Side-chain substitutions in a minibinder against an EsaB/YukD family protein

The target, an EsaB/YukD family protein from Oscillospiraceae: MMMVELVVPALNQSYDFQLDETLTVGALLEEMVEMLCRKEKRQLPAQGETLCLGWIEGGVLLHPEAALRDYGIADGGRLILV

The starting binder, 81 residues long: SNALAQKAFQMYVSRQSLKILMKMLKKLEKKRKRLKKEEASEEEIEEVEENIKMTKKQIRRVRKFLKKLEKEAEELLEEEQ

Modelled complex:
């Protein structure tokens, strides 16, 4: 388990998540988007198709097929929903 | 209408995503230029080029989705007339 801050510019908010870093980025993205949609009672564009995760400190988008642990993100690292 | 409001929200989110992605792309292209000037390893340059390709692909996907939303919103407004 790994703590991250998810920055969501569209909502002008950040959220703390405890993530299983052995899962793929795509699986984690789907889980986080579902949780955000329920909490905010809104539908985000990635309801199926277009949002992805970026790593703020690394300045890159994360491949959905890769495990989150493969990126060397420090505990407390910041992700961004784009 | 509720449908139109949802389209407007999704368009707003998509435009914000494009702004961020374009900023990321600019930074990556600057990094590629610096790495080539510094004669960095092929692996470092290939990694940056892969990241640029992925970012460009995401920009294309978001632009396509945004155009779809704009067309759907226009159709909803025409139906109200």
């Amino acid at each position: 388990m790994m703590m991250v801050e998810l920055v969501v510019p569209a909502l002008n908010q950040s959220y703390d998540f405890q993530l299983d870093e052995t899962l793929t980025v795509g699986a984690l993205l789907e889980e986080m988007v579902e949780m955000l949609c329920r909490k905010e009672k809104r539908q985000l564009p990635a309801q199926g198709e277009t949002l992805c995760l970026g790593w703020i400190e690394g300045g890159v988008l994360l491949h959905p097929e890769a495990a989150l642990r493969d990126y060397g993100i420090a505990d407390g690292g910041r992700l961004i929903l784009v | 209408s509720n449908a139109l409001a949802q389209k407007a929200f999704q368009m707003y989110v998509s435009r914000q995503s494009l702004k961020i992605l374009m900023k990321m792309l600019k930074k990556l292209e600057k990094k590629r230029k610096r790495l080539k000037k510094e004669e960095a390893s092929e692996e470092e340059i290939e990694e940056v080029e892969e990241n640029i390709k992925m970012t460009k692909k995401q920009i294309r996907r978001v632009r396509k989705f945004l155009k779809k939303l704009e067309k759907e919103a226009e159709e909803l407004l025409e139906e109200e007339q």

The site combined a largely nonpolar surface, including target P9 to L11, V60, L61 and I80 to V82, with a loop from R42 to L51. The binder faced it with two helices. Every structure and outcome described here came from computational prediction of the interface, not from measurement.

Step 1. When Q10M was applied to the starting binder, predicted binding stayed about flat. In helix 1, Q10 had only grazed target Q43 and P45. The less polar methionine packed on P45, and binder Q6 gained a hydrogen bond to Q43, but these additions brought no clear advantage. The starting design remained the running best.

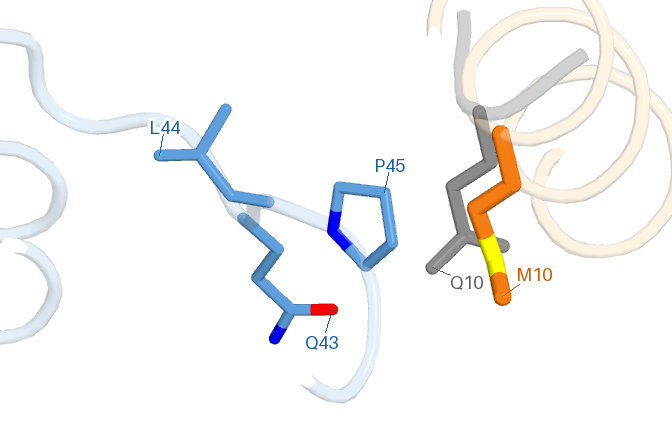
Q10M beside target Q43, L44 and P45, with the old side chain gray, the new one orange and target residues blue. Each close-up shows one of several predicted models, with close polar atoms joined by dashes; the text counts only contacts that most of the models share.

Step 2. For Q6L, the prediction was little or no change in binding. Q6, early in helix 1, had hydrogen-bonded to the backbone of target Q43, whereas leucine, lacking a polar group, only brushed that residue. The bond therefore seemed dispensable, though the substitution was not kept.

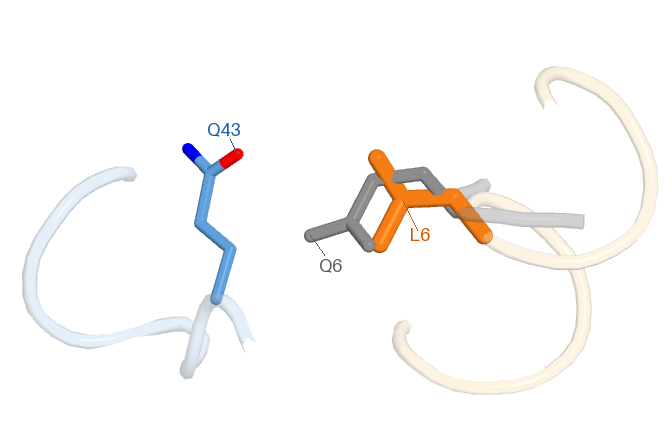
Q6L beside target Q43.

Step 3. Introducing M54R gave a decline in predicted binding. In helix 2, M54 had packed against target L61, L62 and H63. Arginine hydrogen-bonded to H63 and the L62 backbone, but packed only on H63, and binder L21 lost its contact with target V82. The new polar bonds apparently did not repay the lost nonpolar packing, and methionine stayed.

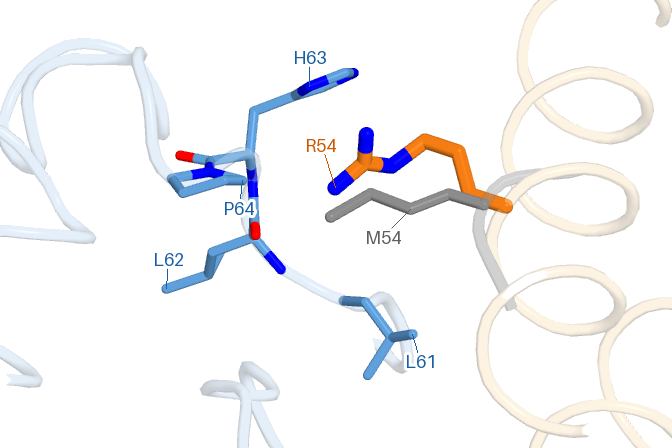
M54R with target L61, L62, H63 and P64.

Step 4. The binder bearing S14L was predicted to hold the target far better than the running best. The small, polar serine in helix 1 had scarcely reached target P45, while leucine packed against it. Binder Q10 also settled on P45, and binder Q58 gained a hydrogen bond to the backbone of target E49. Covering the nonpolar proline ring probably seated both helices more firmly against the loop. This variant became the running best.

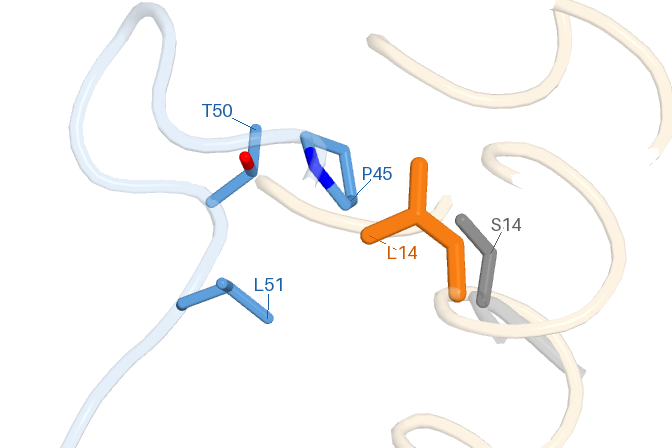
S14L with target P45, T50 and L51.

Step 5. With L28G in place, the modelled binder held the target much more loosely. L28, in helix 1, had made only slight contact with target G59 and V60, and glycine made no steady contact. Binder Q58 lost its packing on target L61, although binder N51 gained a hydrogen bond there. Glycine's poor helix propensity may have mattered more than the small contact removed. Leucine was retained.

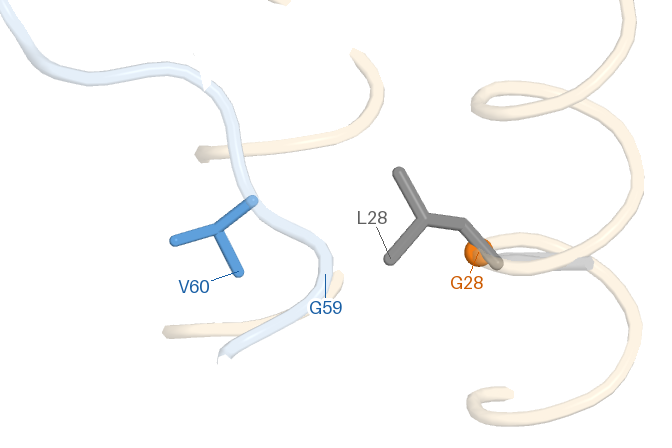
L28G near target G59 and V60.

Step 6. F9L sharply reduced the binder's predicted affinity. The phenylalanine in helix 1 had packed on target L11, R42, Q43 and L44, but leucine merely skimmed R42. Other contacts also disappeared, including binder Y12 on target A10 and the salt bridge from binder R61 to target E49. The broad ring seemed to provide an anchor that the smaller leucine could not, and F9 stayed.

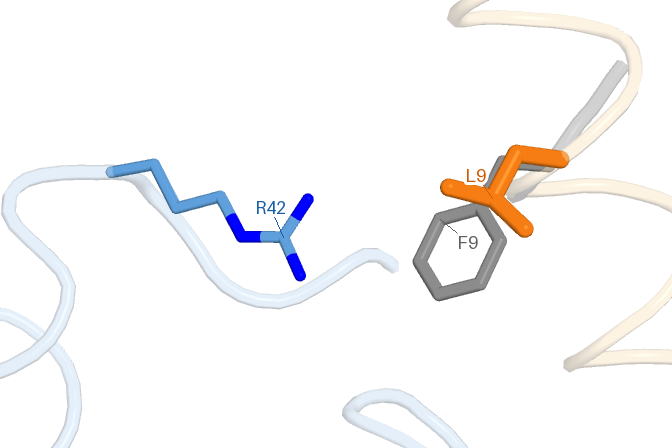
F9L near target R42, with the old binder laid onto the new pose.

Step 7. When S17I was applied, predicted binding went down steeply. S17, in helix 1, had rested against target V82, and the variant could not be placed on the target with confidence. Its contacts were thus unknown, but a larger side chain, branched close to the backbone, may have crowded a tight spot. Serine was kept.

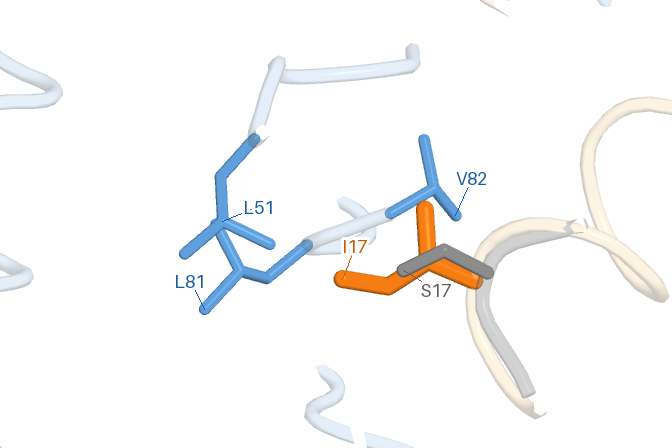
S17I near target L51, L81 and V82, with the variant laid onto the earlier design's pose.

Step 8. For N51I, the prediction was much worse binding. Asparagine and isoleucine at this helix 2 position both packed on target V60. A nonpolar side chain might have seemed a natural partner for valine, and the contacts did not explain the loss. The substitution was discarded.

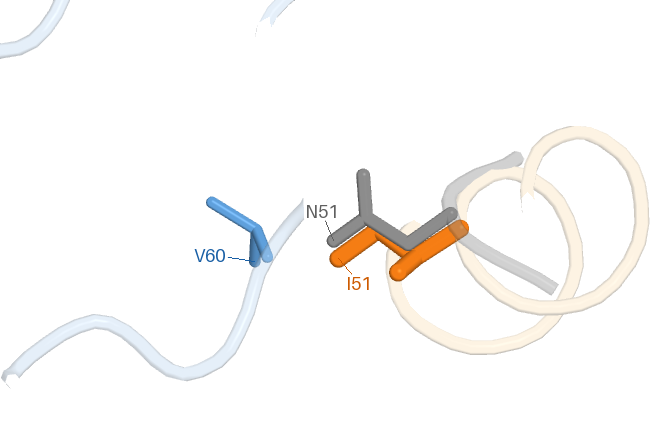
N51I beside target V60.

Step 9. Introducing F9I gave a large decline in computed binding. Isoleucine kept no steady hold on the target residues that the ring had covered. Along helix 1, Y12, L14 and S17 lost their packing on target A10, P45 and V82, respectively, although binder Q58 gained a hydrogen bond to the V82 backbone. As with leucine, nonpolar character alone appeared insufficient, and F9 was retained.

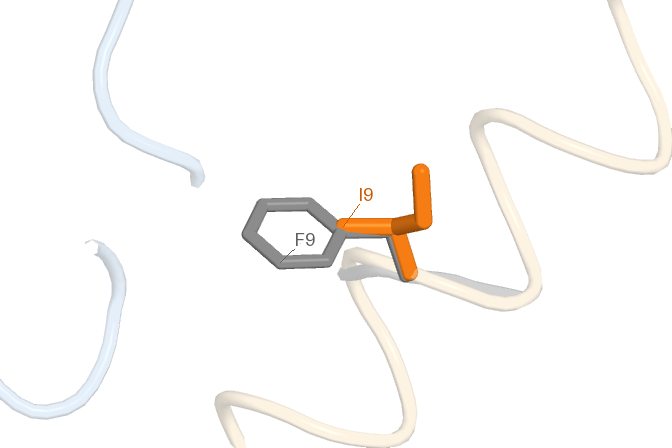
F9I, with the old binder laid onto the new pose and no target residue close enough to be drawn.

Step 10. The binder bearing Q6Y was predicted to bind far worse than the running best. Tyrosine gave up the hydrogen bond to the target Q43 backbone and hardly touched that residue, while binder Q58 and R61 lost their bonds to target E49. Because leucine had shed the same Q43 bond harmlessly in the starting design, the bulky ring more likely disturbed the fit along the loop. Q6 stayed.

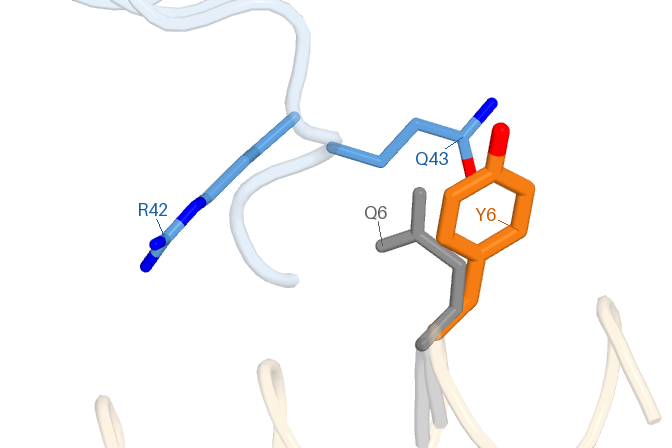
Q6Y near target R42 and Q43.

Step 11. With S17T in place, predicted binding became much looser. Where serine had packed on target V82, threonine left the model without a reliable binding arrangement. It preserved the hydroxyl and added only a methyl group, but shared isoleucine's branching. Together, the two variants suggested little room for a branched side chain, and serine again stayed.

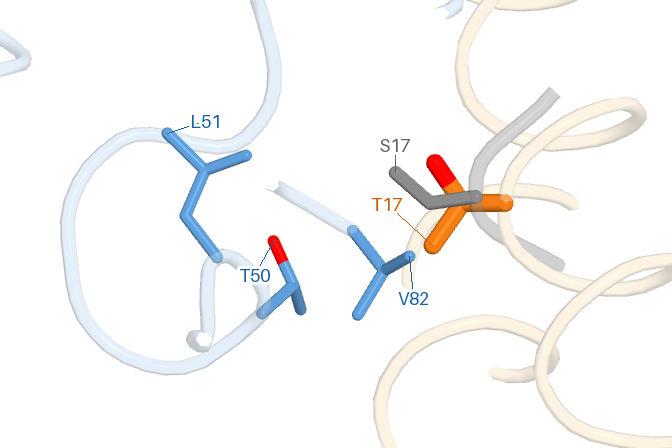
S17T near target T50, L51 and V82.

Step 12. K68I made the binder less adherent in the prediction. The long, charged lysine in helix 2 had lightly touched target Q47. Isoleucine made no lasting contact, and nearby binder F65 lost its packing on Q47 too. This polar edge probably offered little to a short nonpolar side chain, so lysine was kept.

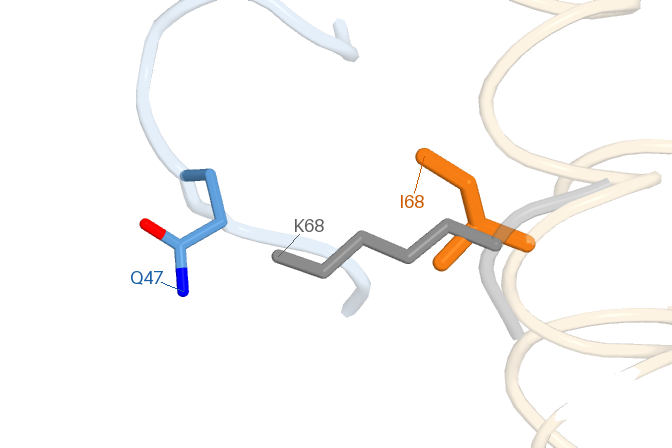
K68I near target Q47.

Step 13. When V13F was applied, predicted binding went up. In helix 1, valine had packed on target A10, L44 and P45. Phenylalanine kept those partners and also reached V8, L51 and L81, apparently filling a hydrophobic pocket that valine had only capped. Binder L14 gained packing on target T50, and binder F65 on P45. This variant, which also carried S14L, became the running best.

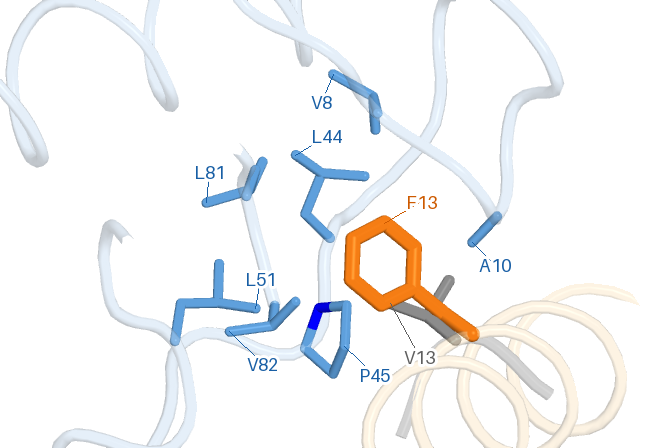
V13F among target V8, A10, L44, P45, L51, L81 and V82.

Step 14. For M24Q, the prediction was far weaker binding. M24, in helix 1, had lain against target V60 and L61, whereas the variant yielded no trustworthy model of the complex. Glutamine was similar in length, but its polar amide was presumably a poor match for these nonpolar residues. Methionine was retained.

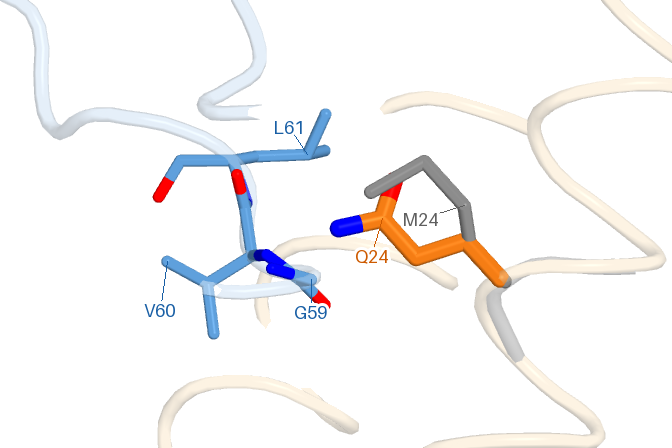
M24Q near target G59, V60 and L61, with the variant laid onto the earlier design's pose.

Step 15. Introducing F9M gave a steep fall in predicted binding. The ring had packed on target L11, R42 and L44, while methionine only grazed R42. Binder F13 lost contact with target V8 and L44, and binder Q10 lost its hydrogen bond to the target Q43 backbone. A flexible chain seemed no better than a branched one at replacing the flat ring, which may also have helped position F13. F9 stayed.

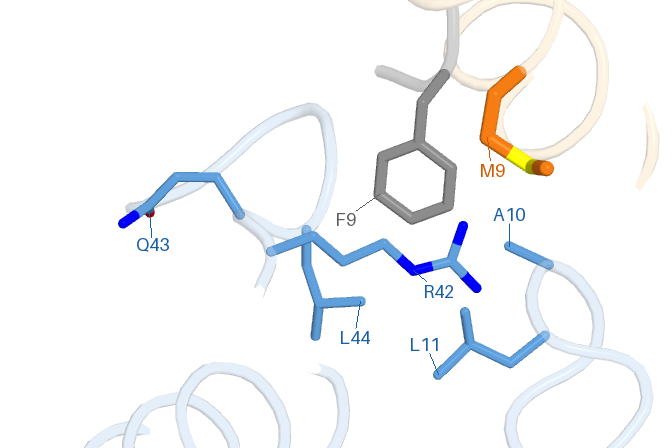
F9M with target A10, L11, R42, Q43 and L44.

Step 16. The binder bearing T55V was expected to bind less well than the running best. Valine, similar in shape to threonine but without its hydroxyl, still packed on target L61 from helix 2. Binder E50 and N51 gained contacts, but binder L14, M54 and Q58 lost packing on target T50, L62 and L61, respectively. A small shift in fit may have been responsible, though the contacts did not show why it arose. Threonine was kept.

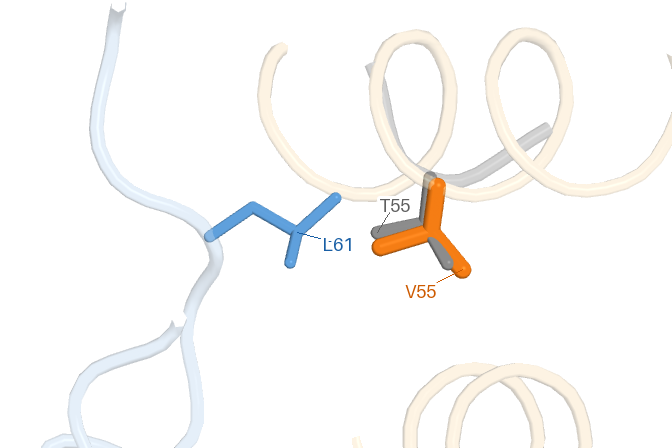
T55V beside target L61.

The best design overall carried S14L and V13F. It was predicted to bind far better than the starting design, with a confidently modelled interface.

The final binder: SNALAQKAFQMYFLRQSLKILMKMLKKLEKKRKRLKKEEASEEEIEEVEENIKMTKKQIRRVRKFLKKLEKEAEELLEEEQ

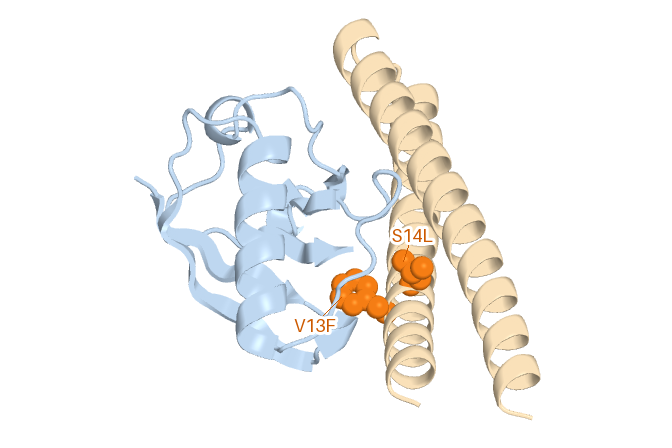
The whole final complex, with the target pale blue, the binder pale orange and the side chains that differ from the start as orange spheres.

The predictions favored large nonpolar side chains on binder helix 1: phenylalanine at 9 against target L11, R42 and L44, phenylalanine at 13 reaching V8, L51 and L81, and leucine at 14 over P45. Position 17 did best as a small serine beside target V82. Binder M24 and M54 suited the nonpolar surface around target L61, next to the untested I20 and L21, while binder Q58 and R61, also untested, supplied polar bonds to target E49 and T50.

The predictions disfavored aliphatic replacements for binder F9, branching at 17, polar or charged replacements at 24 and 54, glycine at 28 and tyrosine at 6. They also disfavored nonpolar replacements for binder N51, T55 and K68. Added hydrophobicity improved predicted binding only at 13 and 14, where the larger side chain reached target surface that its predecessor had left uncovered.